# An antibody against a Patescibacteria phosphoesterase

This site on a phosphoesterase from the Patescibacteria group poses a mixed chemical problem. Its helices and loops set acidic and basic side chains close together, among amides and exposed nonpolar groups, so a binder residue that suits one neighbour may repel the next. Structures and outcomes here are computed rather than measured, with each change in binding reflecting how a structure prediction model scores that variant's interface.

Target: MKIAILSDTHDNTPVIVWIIEYLNQQGITTALHAGDVINPGVLFRFRDHYQGHLHFVFGNNDGEQALAERRANEAPNLTCHLQEMRLELEGKKLFMNHYSSISESVAKSGEFDVSIGGHDHEYRVIEYGQSLFINPGNTVTKDKWLPQPADEESGFVVLDLSTMKHERIMPPKELW

Starting antibody Fv: VH: EVQLQQSGAELVRPGALVKLSCKASGFTLTNYNMHWVKQRPEQGLELIGWIITYSGKTIYDPKFQDKASITADTSSNTAYLQLSSLTSEDTAVYYCARLSLTDGIYWGQGTTLTVSS VL: DIKMTQSPSSMSASLGESVTITCKASRDIYNDLSWYQQKPWKSPKTLIYYADNLADGVPSRFSGSGSGQDYSLTISSLESDDTATYYCLQGFSLPWTFGSGTKLELK

Structure prediction before any mutation:
């Protein structure tokens, strides 16, 4: 089972729409979002267009959280975990919190197979014993009206739970 | 080329049941949600609901929850709208649609349903 | 349910003129608003999605604008092919709700 791991999408609509299409075409039916969605409309793009299921937590910049939670709970393909996700998929224990300082400490504890964080926008995948810590980075790219891209960390992660192998997927250059 | 080909016009009696079809070509049905929309004369458009074709999960407007049943057959690349306990208020044109904003938006040609005693 | 108030209900304009059609949502819909064109006996055609994005194959004389609760469709330099009924749709919250339509006729 492959899963998608993303975070800190910050209202980058063209990249978010591209991600949804990519996941549908690849048959990746589980996506985990570690927060800072910002615009609730991003969640509803997943509701309306994603063939799989999106699990998400709130970040420090997420507004309208009560509305986002209510609407997610009414959709058959969204699950809001509020501040923290604890989930088991394919026999793997997964933890997700927006703050990488928390999720990385959880990875060091060894209680989970995968621990997911975001917030600092820094892509990294680190093994702590038998636990894998993942910060997928952000999907913030510069559009053509802004200066040079300030962050080369734009992308998301695909993790194969059966092999624990991971791959970083970056947006096509047309979207930078 | 993406196409949504809907079944032909239906003339049915009150109280009957009808199943309308929407055959997709030029794309894989399980990659997109499929929507059904009702349009009555002198009325606007009304969403009936949609199906997440990969999972078979459905979402309905509350007005249609006891009237409509949306299904999909991935082997035939076809979505279906079943309407039950028909009344004159069900006389309308019914559209299927694929509303993907990255791969374009496509509407079927519509199916006219007439419920007449 | 989110109520969409579309105006005007009908209008007449001359070739080459600009027209603006408006939709007001009963709450903030975070730009999840689409515009559709429908000609008699034809299926709807999407013009604009997410408030201001032009759908593929739609002429650039069509433009969308707005945010929050207030949205507009502008058709510049009207052509005879623009005679149709125009609808807005909010996709933010279920159920989807359409505007009541604006019938555009050329003089």
């Amino acid at each position: 089972m492959k899963i998608a791991i993303l975070s800190d999408t910050h209202d980058n609509t063209p990249v978010i729409v591209w991600i949804i299409e990519y996941l549908n075409q690849q048959g990746i039916t589980t996506a985990l979002h570690a927060g800072d969605v910002i615009n609730p409309g991003v969640l509803f793009r997943f509701r309306d267009h994603y063939q799989g299921h999106l699990h998400f937590v709130f970040g420090n910049n997420d507004g309208e959280q009560a509305l986002a939670e209510r609407r997610a709970n009414e959709a058959p393909n969204l699950t809001c975990h509020l501040q923290e996700m604890r989930l088991e998929l394919e026999g793997k224990k997964l933890f997700m919190n927006h703050y990488s300082s928390i999720s990385e400490s959880v990875a060091k504890s060894g209680e989970f197979d995968v621990s997911i964080g975001g917030h600092d926008h820094e892509y990294r995948v680190i093994e702590y014993g038998q636990s894998l810590f993942i910060n997928p980075g952000n999907t913030v790219t510069k559009d053509k009206w802004l200066p040079q891209p300030a962050d080369e960390e734009s992308g998301f992660v695909v993790l194969d739970l059966s092999t624990m192998k991971h791959e970083r997927i970056m947006p096509p250059k047309e979207l930078w | 080329e993406v196409q949504l080909q809907q079944s032909g016009a239906e003339l049915v009696r009150p109280g009957a049941l009808v199943k309308l079809s929407c055959k997709a070509s030029g794309f894989t049905l399980t990659n997109y949600n499929m929507h059904w929309v009702k349009q009555r004369p002198e009325q606007g458009l009304e969403l009936i609901g949609w199906i997440i074709t990969y999972s078979g999960k459905t979402i309905y407007d509350p007005k249609f929850q006891d009237k409509a049943s949306i299904t999909a057959d991935t082997s035939s690349n076809t979505a279906y709208l079943q309407l039950s306990s028909l009344t004159s208020e069900d006389t309308a044109v019914y559209y299927c649609a694929r509303l993907s904003l990255t791969d374009g938006i496509y509407w079927g040609q519509g199916t006219t349903l007439t419920v007449s005693s | 349910d989110i109520k969409m108030t579309q105006s005007p209900s009908s209008m007449s304009a001359s070739l080459g003129e600009s027209v603006t059609i408006t939709c007001k949502a009963s709450r903030d819909i975070y730009n999840d608003l689409s515009w559709y064109q429908q000609k008699p006996w034809k299926s709807p055609k999407t013009l604009i999605y997410y408030a201001d994005n032009l759908a593929d194959g739609v002429p650039s004389r069509f433009s969308g604008s707005g945010s929050g609760q207030d949205y507009s469709l502008t058709i510049s330099s009207l052509e005879s092919d623009d005679t149709a009924t125009y609808y807005c749709l909010q996709g933010f919250s279920l159920p989807w709700t359409f505007g009541s339509g604006t019938k555009l006729e050329l003089k």

HC and LC mark the antibody's heavy and light chains, and numbering is sequential along each chain. Each mutant is built on the running best, initially the starting antibody, and compared with it.

## CDR-L3, CDR-H1 and CDR-H3

Problem: What follows from LC G to R at position 91 with LC F to Y at position 92?

Solution: Predicted affinity is about the same, so the starting antibody stays. LC R91 keeps glycine's backbone hydrogen bond to target R47. LC Y92 still rests against target F44, but loses contact with L67 and its own backbone bond to R47. A like-charge pairing of LC D32 with target D48 also disappears, perhaps offsetting those losses.

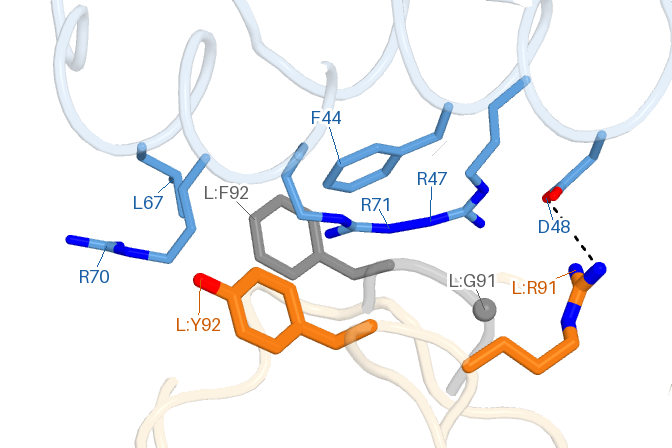
LC G to R at position 91 and F to Y at position 92 near target F44, R47 and L67, with old side chains gray, new ones orange and target residues blue. Here and below, any dashes link polar atoms that lie close in one sampled model; only those that persist from model to model count as bonds in the text.

Problem: How does HC N to L at position 31 fare?

Solution: Predicted affinity is higher, and this mutant becomes the running best. Asparagine only grazes target N24, Q25 and Q51, whereas leucine settles against Q25. Its nonpolar surface probably fits the methylene groups of that helical glutamine.

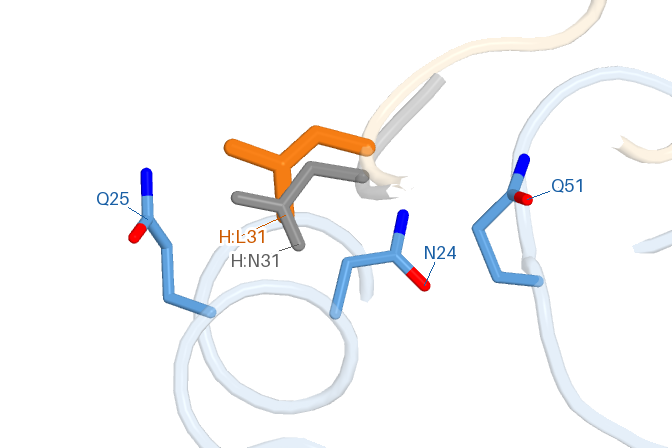
HC N to L at position 31, beside target N24, Q25 and Q51.

Problem: What about HC L to A at position 101 with LC F to Q at position 92?

Solution: The pair is superior by the score and is carried forward. HC A101 keeps contact with target V17 and H49 but gives up I20. LC Q92 retains target F44 and the backbone bond to R47, shedding P40 and L67. Meanwhile HC T102 gains a hydrogen bond to target E21, which may outweigh the lost packing. Neither replacement can be credited alone.

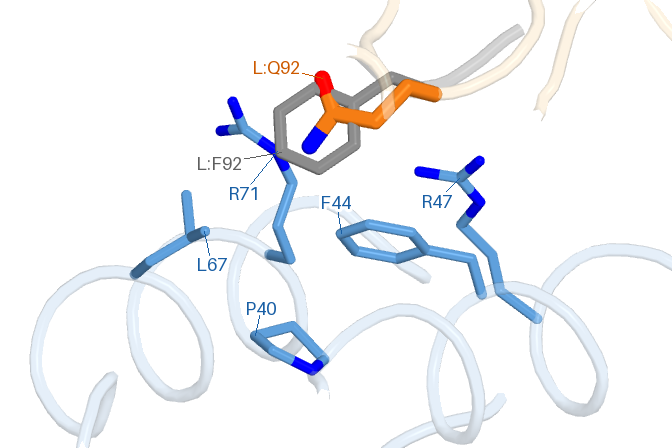
LC F to Q at position 92, with target P40, F44, R47 and L67.

Problem: What comes of HC T to R at position 102, LC L to H at position 94 and LC W to R at position 96?

Solution: Predicted affinity is higher, and all three join the running best. HC R102 turns threonine's hydrogen bond with target E21 into a salt bridge and lies along V17 and E21. Where tryptophan makes little contact, LC R96 forms a salt bridge with target D48, though it also nears the positive R47. LC position 94 only brushes target E74 either way. The new charge pairs plausibly explain the gain.

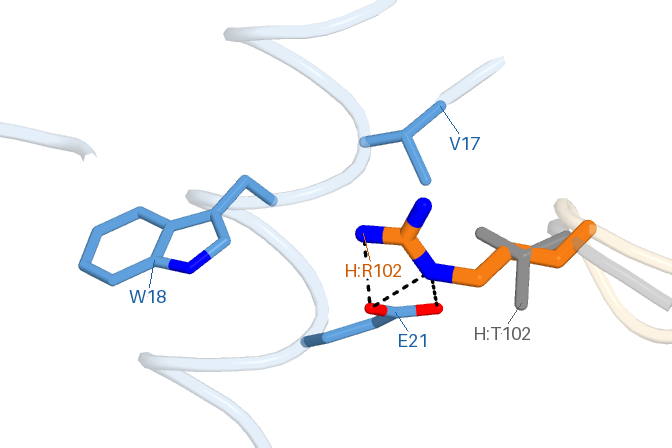
HC T to R at position 102, with target V17, W18 and E21.

Problem: Consider HC R to T at position 102, LC G to E at position 91 and LC Q to E at position 92. What happens?

Solution: Predicted affinity is far lower, and the mutant is dropped. HC T102 loses arginine's packing and its salt bridge to target E21. LC E91 keeps the backbone bond to target R47 but brings negative charge beside D48. LC E92 exchanges a hydrogen bond to target R71 for a salt bridge, apparently too little compensation.

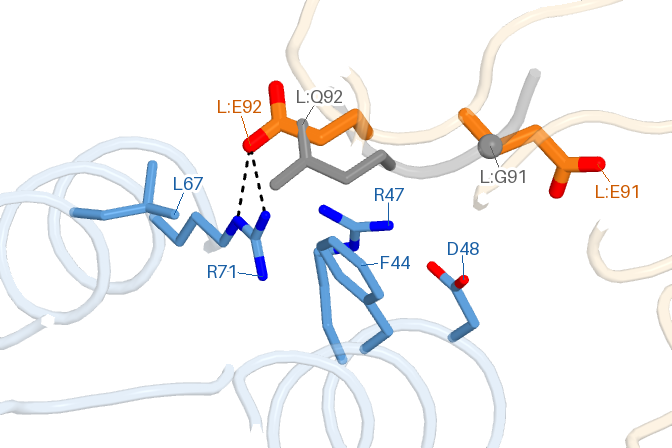
LC G to E at position 91 and Q to E at position 92, near target R47, D48 and R71.

Problem: What is the effect of HC I to F at position 105, LC I to L at position 29 and LC S to N at position 93?

Solution: This mutant is superior by the score and becomes the running best. Serine hardly reaches the target, but the longer LC N93 lies against target R71 and hydrogen bonds to both R71 and E74. An amide, being both donor and acceptor, suits such a pair. LC D32 loses a salt bridge to target R47. The other two replaced positions make no consistent contact before or after, though indirect effects remain possible.

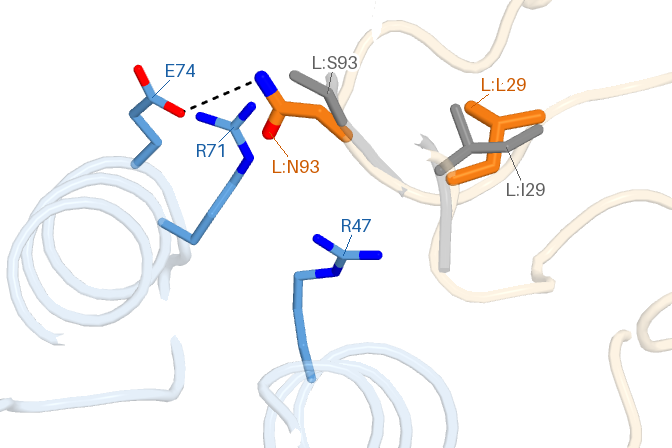
LC S to N at position 93 and I to L at position 29, with target R47, R71 and E74.

## CDR-L1, CDR-H2 and neighbouring loops

Problem: How do HC S to N at position 100, LC Y to P at position 30 and LC D to N at position 32 fare together?

Solution: Predicted affinity is lower, so none is kept. LC Y30 covers target P40, F44, E64 and L67 and hydrogen bonds to E64; proline loses all of this. The bonds from HC A101 to target H49 and from LC Q92 to target R71 also vanish. HC position 100 stays marginal. LC N32 removes a like charge near target D48, seemingly without repaying the losses.

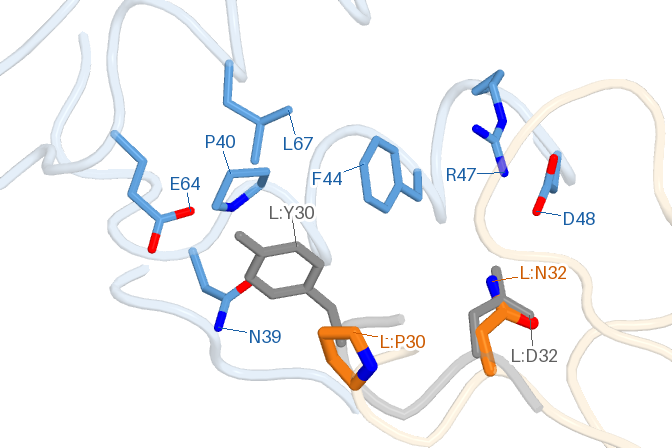
LC Y to P at position 30 and D to N at position 32, with target P40, F44, D48 and E64.

Problem: What does HC L to G at position 31 do alongside LC Q to S at position 92?

Solution: The mutant is inferior by the score and is set aside. HC G31 loses leucine's contacts with target N24 and Q25, including a backbone bond to N24, and HC T53 loses its backbone bond to target Q51. LC S92 still meets target F44 and R47, and now bonds to R71 through its backbone. HC N33 and LC D32 gain polar contacts with target R47. Glycine looks the likelier cause, but is not isolated.

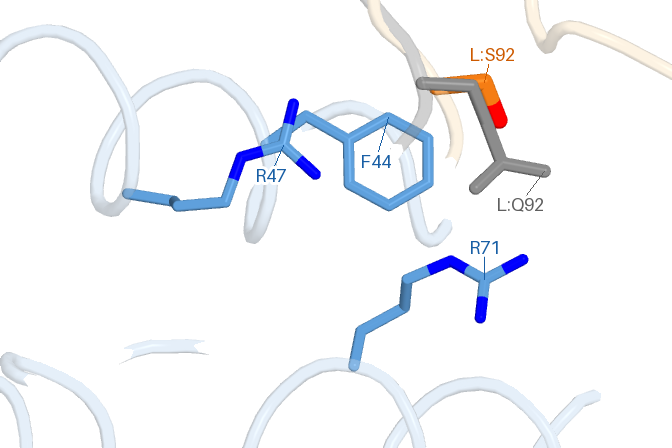
LC Q to S at position 92, beside target F44, R47 and R71.

Problem: What results from three HC replacements, L to G at position 31, S to T at position 100 and R to T at position 102?

Solution: Predicted affinity is far lower, and the running best stands. HC G31 again loses close contact with target N24 and Q25, while HC T100, like serine, only skims target H49. HC T102 forfeits the packing against target V17 and the salt bridge to E21. Both mutants that remove this arginine fall steeply, suggesting that it matters.

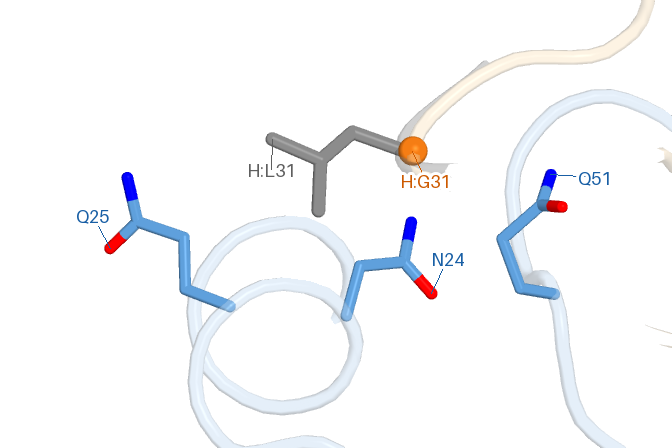
HC L to G at position 31, with target N24, Q25 and Q51.

Problem: And if the HC takes L to N at position 31, I to K at position 52 and Y to R at position 54?

Solution: The result is far inferior by the score and is discarded. HC N31 touches target N24 but loses Q25 and the backbone bond. HC K52 keeps isoleucine's contacts and bonds to the backbone of target R47 and Y50. HC R54 bonds to the backbone of target N24, but loses tyrosine's contact with T29 and its backbone bond to Q51. HC T53 also loses a bond to target Q51. The new bonds seem a poor trade for the original packing and bonding network.

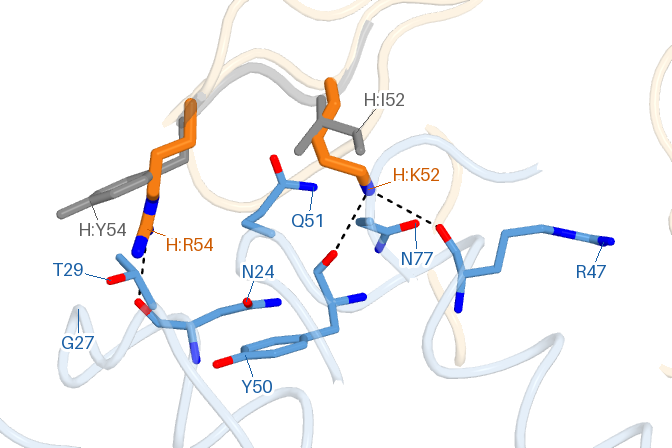
HC I to K at position 52 and Y to R at position 54, with target N24, T29, R47, Y50 and Q51.

## Loops facing the target's helices

Problem: How does HC L to F at position 31 with LC N to T at position 93 compare?

Solution: It is about level by the score, and neither is adopted. HC F31 reproduces leucine's contacts with target N24 and Q25. LC T93 preserves those with target R71 and E74, presumably because a hydroxyl also both donates and accepts hydrogen bonds.

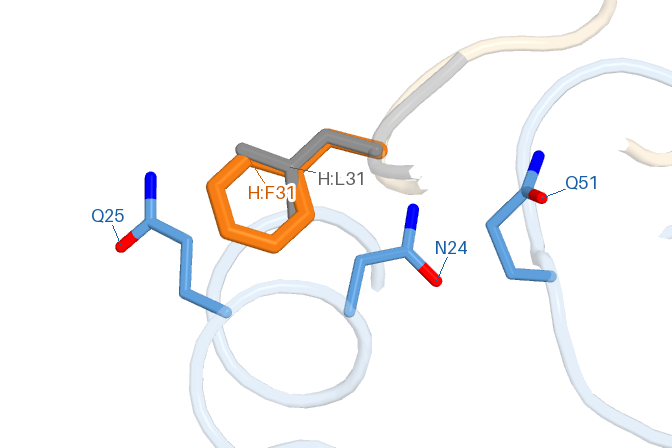
HC L to F at position 31, near target N24, Q25 and Q51.

Problem: What does HC A to Y at position 101 change?

Solution: Predicted affinity hardly moves, so alanine stays. Tyrosine keeps alanine's contacts and adds target T13 and R45, but HC R102 stops packing against target V17 and E21. Gain and loss may cancel.

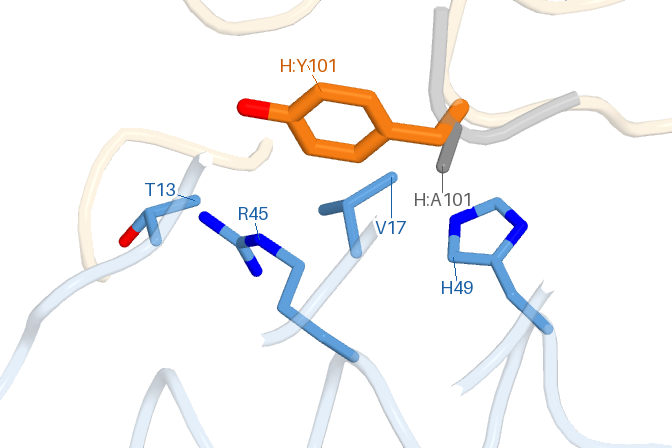
HC A to Y at position 101, with target T13, V17, R45 and H49.

Problem: What follows from LC Q to F at position 92?

Solution: The two are comparable by the score, and glutamine remains. Phenylalanine keeps target F44 and R47, trading the hydrogen bond to R71 for contact with P40 and G41. LC Y30 gains target N39 and G41 but loses L67. Polar and nonpolar contacts appear to serve similarly here.

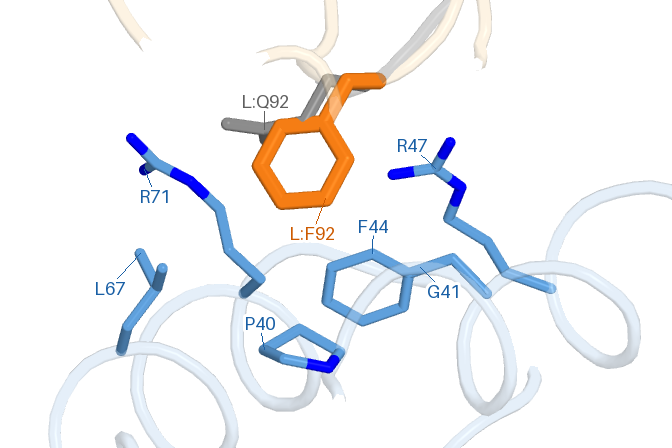
LC Q to F at position 92, with target P40, G41, F44 and R71.

Problem: What comes of HC I to L at position 52, HC S to A at position 100 and LC Y to L at position 30?

Solution: Predicted affinity is lower, and the running best is retained. Of tyrosine's partners, LC L30 keeps only target F44, and it has no hydroxyl for E64. HC L52 holds target N77 but shifts from Q51 to P76. HC position 100 remains peripheral, although HC A101 loses its backbone bond to target H49. Both mutants lacking LC Y30 also replace HC S100, so these effects cannot be separated.

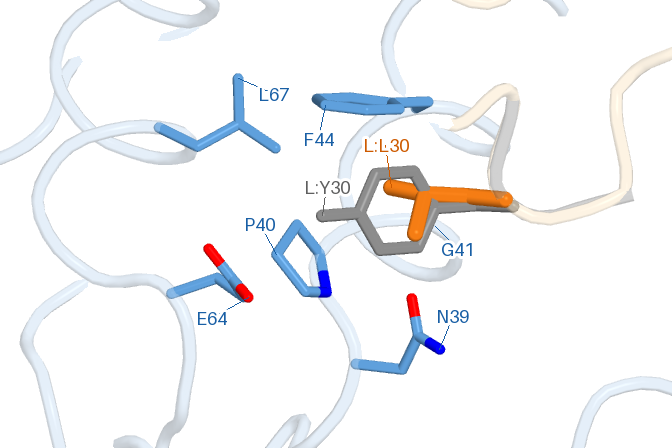
LC Y to L at position 30, with target P40, F44, E64 and L67.

Problem: How does HC Y to F at position 32 fare?

Solution: Predicted affinity is essentially unchanged, and tyrosine stays. Either ring only grazes target Q51, so the hydroxyl probably contributes little.

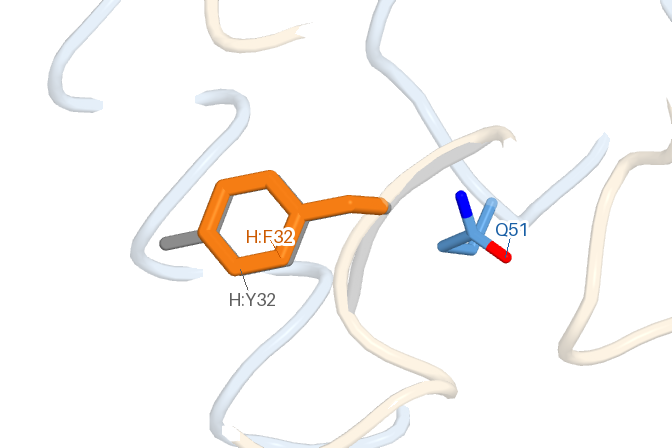
HC Y to F at position 32, beside target Q51.

## The whole interface

The overall best is the sixth mutant, with far higher predicted affinity than the start and a confidently modelled interface. It carries HC L31, A101, R102 and F105, and LC L29, Q92, N93, H94 and R96.

Its sequence: VH: EVQLQQSGAELVRPGALVKLSCKASGFTLTLYNMHWVKQRPEQGLELIGWIITYSGKTIYDPKFQDKASITADTSSNTAYLQLSSLTSEDTAVYYCARLSARDGFYWGQGTTLTVSS VL: DIKMTQSPSSMSASLGESVTITCKASRDLYNDLSWYQQKPWKSPKTLIYYADNLADGVPSRFSGSGSGQDYSLTISSLESDDTATYYCLQGQNHPRTFGSGTKLELK

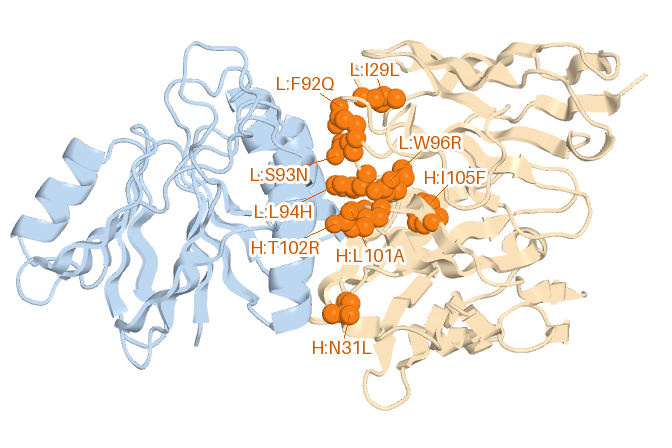
The whole final complex, with the target pale blue, the binder pale orange and side chains that differ from the start as orange spheres.

The predictions favor arginines at HC 102 and LC 96, paired with target E21 and D48, and a side chain that both donates and accepts hydrogen bonds, N or T, at LC 93 facing target R71 and E74. They also favor keeping LC Y30 over target P40, F44, E64 and L67, and HC N33, I52, T53 and Y54 around target Q51. These preferences are inferred from contacts and grouped replacements. The one isolated gain is leucine at HC 31 against target Q25, where phenylalanine also appears acceptable.

There is latitude at HC 101 (A or Y), LC 92 (Q or F) and HC 32 (Y or F). The predictions disfavor combinations that remove HC R102, put glycine at HC 31, replace LC Y30 along with HC S100, place an acid at LC 91 beside target D48, or bring long basic side chains into HC 52 and 54.